User: The target is a predicted amidohydrolase from Gammaproteobacteria.

Target sequence: MTDRRVQFIKEFMMQGDFKIAAAQFGPVRGDVEENTRRHLQLIAAAVAEGANVVIFPELSLTGYEPDLARELAFTDADSRWAPFQAVAREQGVTLMVGAPVRMEEGEPQVGLFVISPETPVFHYSKMHLHPGEDQHFAPGAGEKVFELQGVALGLAICADTGVATHARNTAAAGAAAYLSSVLITAGGYDEDTAKLQDYAQTHGMCVIMANFSGPSGGWEPIGKSAVWSPGGDLLAQGPQTGDALVIGVKTEAGWSGLVKSI

Starting minibinder: MTEKELKERDKFIDQFEKDFEKFLKQFEKDAEHVPDLDYFEGIDDMDEMIEIFFQMSLNRFLRKARADFRKLEAKLEAER

Backbone model:
């Protein structure tokens, strides 16, 4: 009785899952206040699922709205991060939120801002612009890899994943997981996901893609956010429409996936 | 596992059970304010709000309990 009780609790207490949630939803054009509310709802659901990291789609805080990017752009010190910083601190969750990056001169960058429990906000900026984006955005300077709870995370934004050297350099920097914040339509889905699957297999990375599930900037995204194992197996795939969490789960046994429709 | 180690782990388990009961009581009080939280602005399903809030609170409680257990295990290992 006592040995069984102690053994059960020891096994329970020593569990060490690491969960990365791709949050799928459809932002409202330019409405940062409403989109913040939507982010906080999905973050709460992800934390309820035990997520350590939540990644949102490309430009999720503003929508994919290039014409509004300069007006709506953020700095790392922006006071509008306060509600995200509060939930990150309170819940011990790291958030990756899409927004334009304000530059002192020139066009904003396409940013993925990282909001952590105890460190200053920082961002990754999209290195490889989609054709036509250069009219509204400037490219970022380099790949970003950082460690969280012993897992090295590499960041990518949409068209970055179409450039094989981006994934290769990110893997060479030690990434165990390649996190992609995107807007992908039906027409591009098969080609783009084939590349992501290939990166997972070729570089031995878990690959996670967070996509829009509603229209933005004249585009019709297909949702279907996804997680691939380091072997290239599809572990989880979200619905085409609606809000969802698509979660990669790392344990001692490897990676698995799950989907939570909202 | 020595007799001492078994007793120390049993003591931890007894305290964890007491702490879990305190957690449940505190959750009932905190749940009275669930509609006021920023996370739930615009959600009108009370059962959904309470379920999400419970899971968030439970995960926070368990993370602390697991951290405390790891400290106990490290202490016992160092005393060998």
């Amino acid at each position: 009785m006592t040995d069984r009780r102690v053994q059960f609790i020891k096994e329970f207490m020593m569990q060490g899952d690491f969960k990365i949630a791709a949050a799928q939803f459809g932002p409202v054009r330019g409405d940062v206040e409403e989109n913040t509310r939507r982010h906080l709802q999905l973050i709460a659901a992800a934390v309820a699922e035990g997520a350590n990291v939540v990644i949102f789609p490309e430009l999720s805080l503003t929508g994919y709205e290039p014409d509004l990017a300069r007006e709506l752009a953020f700095t790392d010190a922006d006071s509008r991060w306060a509600p995200f910083q509060a939930v990150a601190r309170e819940q011990g969750v790291t958030l990756m939120v899409g927004a334009p990056v304000r530059m002192e001169e020139g066009e904003p960058q396409v940013g993925l801002f990282v909001i952590s429990p105890e460190t200053p906000v920082f961002h990754y900026s999209k290195m490889h612009l989609h054709p036509g984006e250069d009219q509204h955005f400037a490219p970022g300077a380099g790949e970003k890899v950082f460690e969280l709870q012993g897992v090295a995370l590499g960041l990518a934004i949409c068209a970055d994943t179409g450039v094989a050297t981006h994934a290769r350099n990110t893997a060479a920097a030690g990434a165990a997981a390649y996190l992609s914040s995107v807007l992908i339509t039906a027409g591009g889905y098969d080609e783009d996901t084939a590349k992501l699957q290939d990166y997972a297999q070729t570089h031995g990375m878990c690959v996670i893609m967070a996509n829009f599930s509603g229209p933005s900037g004249g585009w019709e995204p297909i949702g279907k956010s996804a997680v691939w194992s380091p072997g290239g197996d599809l572990l989880a795939q979200g619905p085409q429409t609606g809000d969802a969490l698509v979660i990669g789960v790392k344990t001692e046994a490897g990676w698995s996936g799950l989907v939570k429709s909202i | 596992m020595t007799e001492k180690e078994l007793k120390e782990r049993d003591k931890f388990i007894d305290q964890f059970e007491k702490d879990f009961e305190k957690f449940l009581k505190q959750f009932e009080k905190d749940a009275e304010h669930v509609p006021d939280l920023d996370y739930f602005e615009g959600i009108d399903d009370m059962d959904e709000m309470i379920e999400i809030f419970f899971q968030m609170s439970l995960n926070r409680f368990l993370r602390k309990a697991r951290a405390d257990f790891r400290k106990l295990e490290a202490k016992l290992e160092a005393e060998r």

Model: All structures and binding effects here are computed predictions, not experimental findings.

User: Does E73Y make the binder–target association less stable?

Model: No, predicted stability is about the same. In the binder's second helix, Glu73 only grazes target Lys10, while Tyr73 rests against target Met14. The binder's N-terminal end loses contact with target Thr2 and Val6, perhaps offsetting that gain. The starting design remains the incumbent.

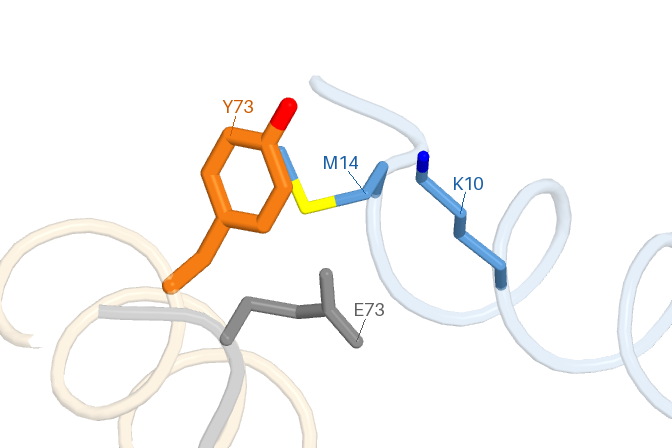
E73Y near target Lys10 and Met14, with the old side chain gray, the new one orange and target residues blue. These views use one predicted model apiece and draw its polar contacts as dashes; a bond that most other predictions lack is treated as absent in the text.

User: Is the S57E variant a stronger binder?

Model: Yes, it is predicted to be stronger, and it becomes the incumbent. Neither serine nor glutamate at this second-helix position holds a steady target contact, so the cause is unclear. The pose shifts, bringing binder Leu6 and Arg9 against target Met1.

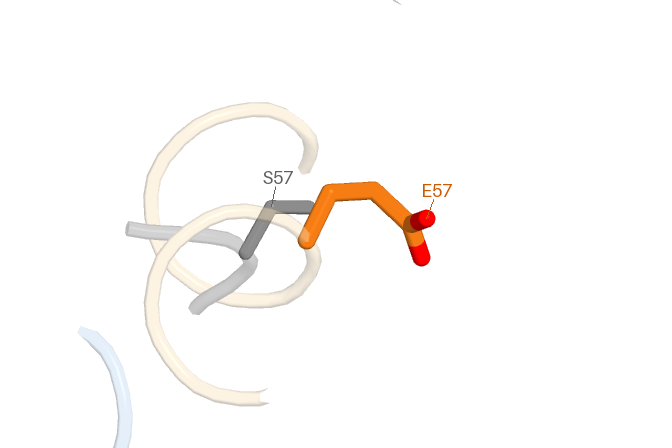
S57E, with no target residue close enough to draw.

User: What is the expected effect of I13Y+Q55F on binding?

Model: Essentially none is expected, so the incumbent stays. In the binder's first helix, Ile13 lies against target Arg5 and Ile9; tyrosine keeps only Ile9 as the pose shifts. In the second helix, Phe55 covers target Ala48, as Gln55 does. Both sites appear to accommodate an aromatic ring.

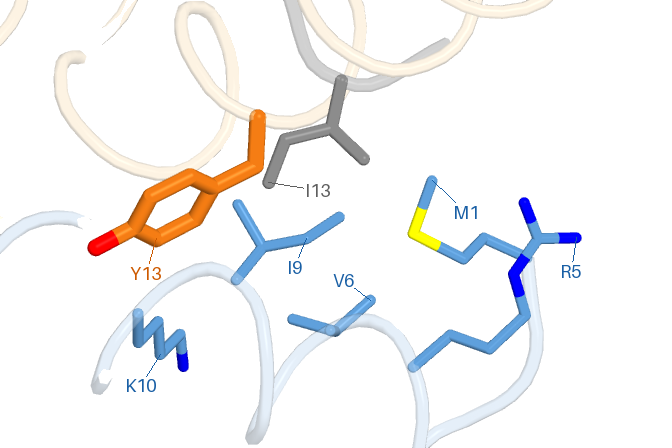
I13Y near target Arg5, Val6 and Ile9.

User: Does I13D+Q55I make the association less stable?

Model: Yes, the modelled association is less stable, and neither edit is kept. No reliable pose emerges. Aspartate plausibly suits the hydrophobic target Ile9 poorly, but this step cannot separate that from placing a branched isoleucine by target Ala48.

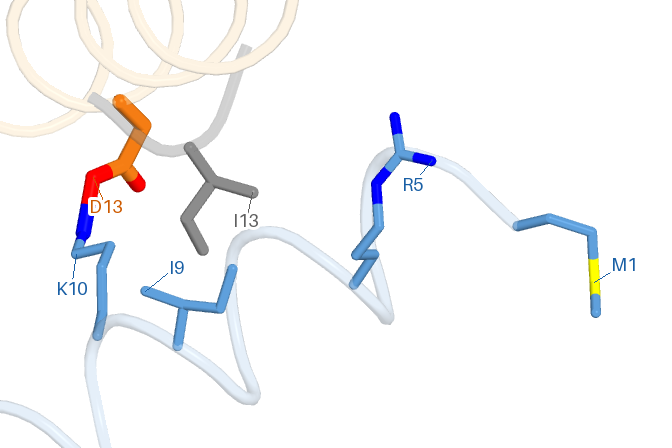
I13D near target Arg5, Ile9 and Lys10.

User: Is the D14K+R63G variant a stronger binder?

Model: No, it is predicted to be far weaker, with no dependable pose, and is dropped. In the incumbent, Asp14 forms a salt bridge with target Arg5, and Arg63 leans on target Gln91 and Gly92. Lysine may repel Arg5, while glycine removes a side chain and may loosen the second helix. Either could account for the loss.

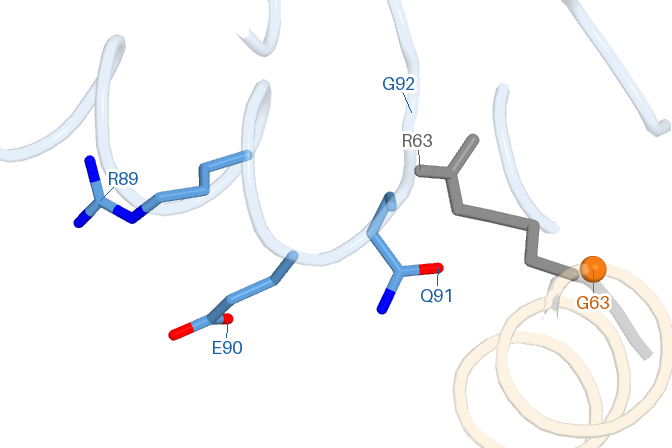
R63G laid onto the incumbent's pose, near target Glu90, Gln91 and Gly92.

User: How is D10L+I52L expected to affect binding?

Model: It is expected to make little difference, and the incumbent stands. Binder Asp10 hydrogen-bonds to the backbone of target Met1 and pairs with target Arg5; leucine instead meets target Val6 in a shifted pose. Binder Ile52 sits against target Ala44, which Leu52 only brushes. New contacts between the two chains' N-terminal ends may compensate.

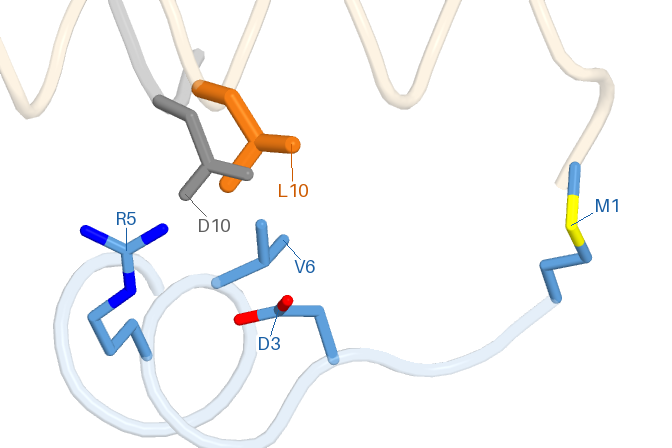
D10L near target Met1, Arg5 and Val6.

User: Does Y39K make the association less stable?

Model: Yes, predicted stability falls, so tyrosine stays. From the binder's loop, Tyr39 nestles against target Leu40, Ala44 and Val87. The lysine variant cannot be placed confidently. This hydrophobic patch probably prefers a broad ring to a flexible, charged side chain.

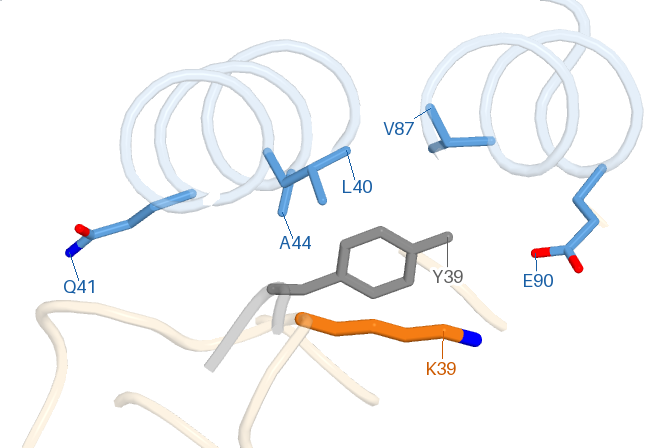
Y39K laid onto the incumbent's pose, near target Leu40, Ala44 and Val87.

User: Is the F16R+I52Y variant a stronger binder?

Model: No, it is computed to be far weaker, and the incumbent holds. Binder Phe16 contacts target Phe8 and Met13, and binder Ile52 contacts target Ala44; the variant's pose is uncertain. Arginine may put charge into a nonpolar patch, and tyrosine may crowd the target helix, but their separate effects are unknown.

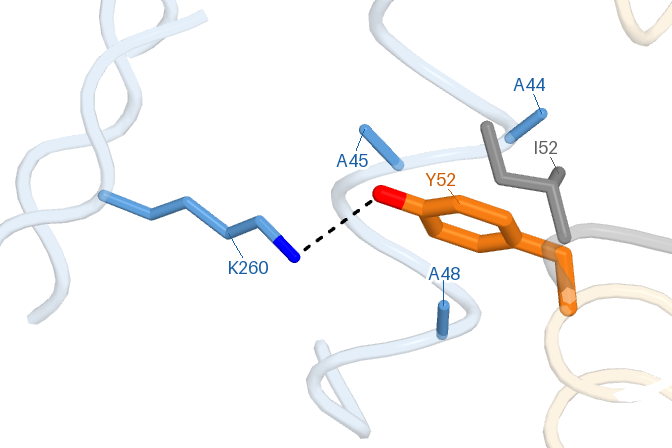
I52Y near target Ala44, Ala45 and Ala48.

User: What is the expected effect of R60D+F69I?

Model: It is expected to diminish binding greatly, so neither edit carries forward. On the binder's second helix, Arg60 lies against target Glu90, and Phe69 against target Ile9 and Met13. With no trustworthy new pose, the reasons are inferred: aspartate could repel Glu90, and isoleucine could cover less of the hydrophobic surface.

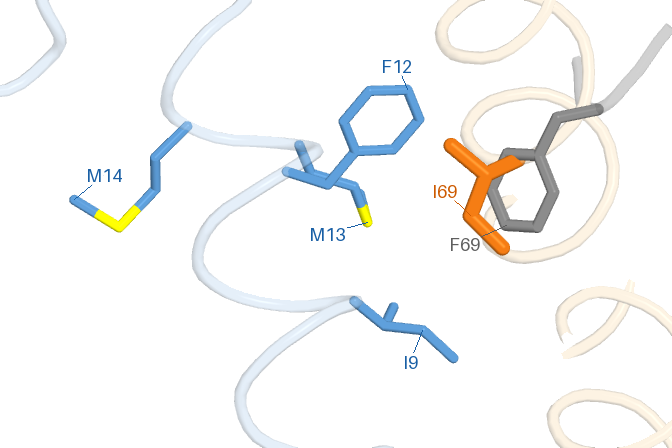
F69I near target Ile9, Phe12, Met13 and Met14.

User: Does D10R+D14L make the association less stable?

Model: No, modelled stability is about the same, leaving the incumbent in place. Both first-helix positions lose their salt bridges to target Arg5. Binder Arg10 retains the hydrogen bond to the backbone of target Met1, while Leu14 finds no steady partner. The pose shifts, with binder Leu6 and Arg9 reaching target Val6, so those two salt bridges appear replaceable.

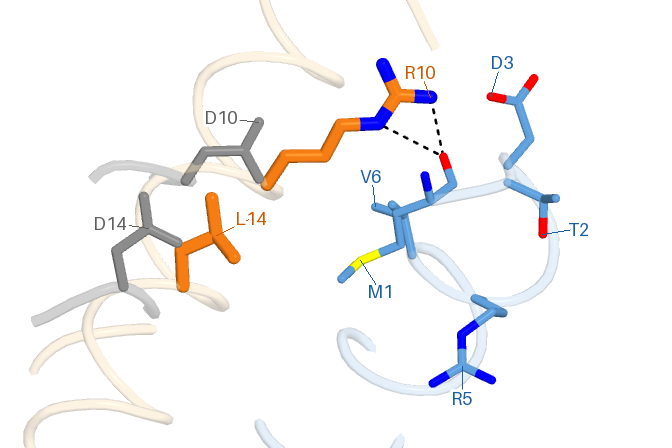
D10R+D14L near target Met1, Arg5 and Val6.

User: Is the M56Y+F69H variant a stronger binder?

Model: No, its predicted binding is far weaker, without a reliable pose, and it is set aside. Binder Met56 fits against target Ala44 and Gln91, where a rigid tyrosine may be too bulky. Histidine offers target Ile9 and Met13 a more polar ring than binder Phe69 does. Both steps replacing Phe69 fare badly, though neither isolates it.

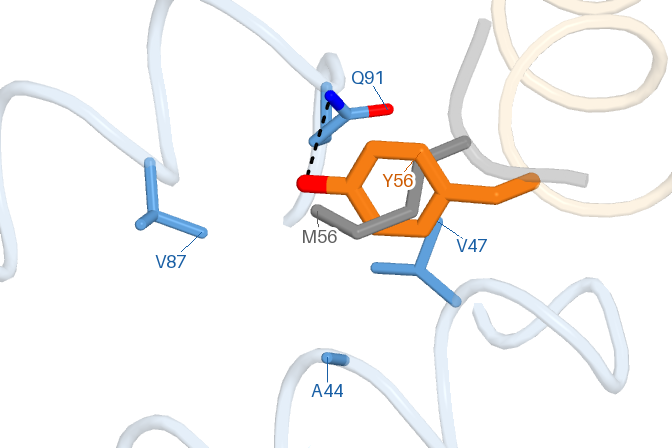
M56Y near target Ala44, Val47, Val87 and Gln91.

User: What should I expect I43M+Q55K to do to binding?

Model: It is expected to enhance binding greatly, and this variant becomes the incumbent. Binder Lys55 keeps glutamine's contact with target Ala48 and adds a salt bridge to target Glu49, despite the like charge of target Lys260 nearby. Loop position 43 only skims target Gln41 before and after. Binder Glu57 also gains a hydrogen bond to target Gln91. The salt bridge is a plausible contributor, although the edits are not tested apart.

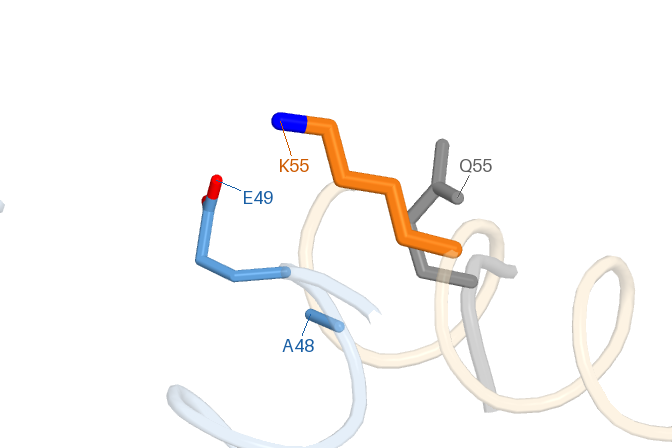
Q55K near target Ala48 and Glu49.

User: Does D38P+E41K make the association less stable?

Model: No, the association is predicted to become more stable, and both loop edits join the incumbent. Binder position 38 hardly reaches target Leu40 as either residue. Like Glu41, binder Lys41 rests on target Arg37 and makes a backbone hydrogen bond to target Gln41, and it adds one to Arg37. Proline may stiffen the loop, and shedding two negative charges may also matter.

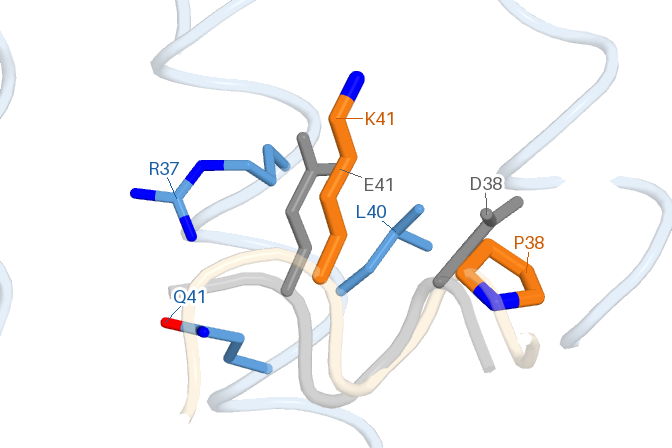
D38P+E41K near target Arg37, Leu40 and Gln41.

User: Is the K41A+M43P variant a stronger binder?

Model: No, it is modelled as far weaker, so the incumbent stays. Binder Ala41 loses the packing against target Arg37 and the backbone hydrogen bonds to target Arg37 and Gln41. Binder Pro43 lacks even methionine's faint contact with Gln41. The shorter side chain, a proline-distorted loop, or both may outweigh the contacts gained along the second helix.

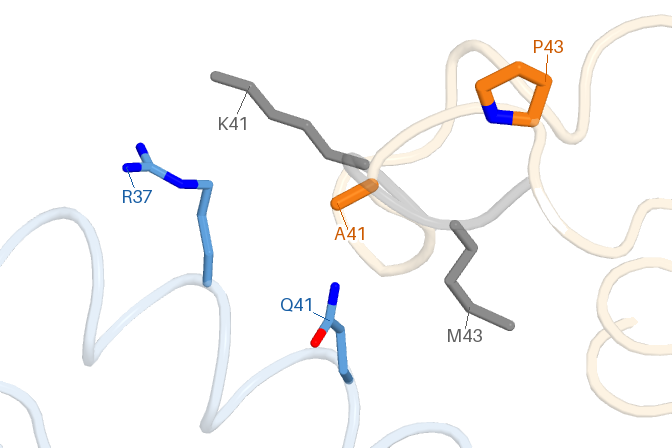
K41A+M43P near target Arg37 and Gln41.

User: Which design ranks best overall?

Model: The one carrying D38P+E41K+I43M+Q55K+S57E, which has a confidently modelled interface and is predicted to bind far better than the start.

Its sequence: MTEKELKERDKFIDQFEKDFEKFLKQFEKDAEHVPDLPYFKGMDDMDEMIEIFFKMELNRFLRKARADFRKLEAKLEAER

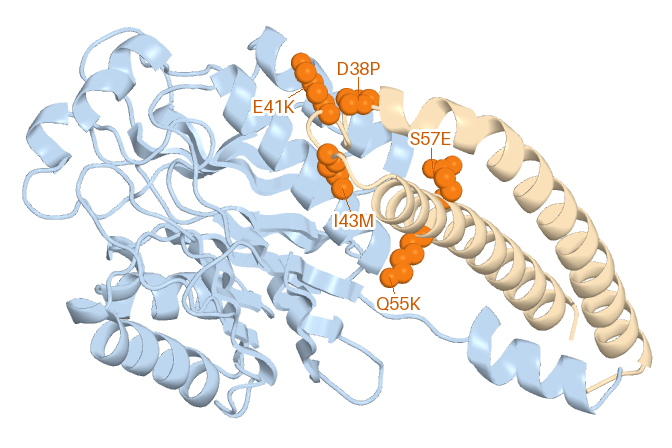
The final complex, with the target pale blue, the binder pale orange and side chains that differ from the start as orange spheres.

User: What does this target want from a binder?

Model: The predictions favor hydrophobic cover on two patches. Binder Ile13, Phe16 and Phe69 cover the one formed by target Phe8, Ile9 and Met13. Binder Tyr39, Ile52 and Met56 cover the one around target Ala44. Of these, only Tyr39 is tested alone.

Around the patches, they favor Lys55 facing target Glu49, Glu57 and Arg63 by target Gln91, and Arg60 by target Glu90. The preferred binder loop carries Pro38, Lys41 and Met43, with backbone hydrogen bonds to target Arg37 and Gln41. Binder Asp10, Asp14 and Glu17 pair with target Arg5, though the first two seem replaceable.

The predictions argue against lysine at binder position 39. Less certainly, because the edits come in pairs, they disfavor charge at 13 or 16, tyrosine at 52 or 56, charge reversal at 14 or 60, glycine at 63, smaller side chains at 69, and Ala41 combined with Pro43.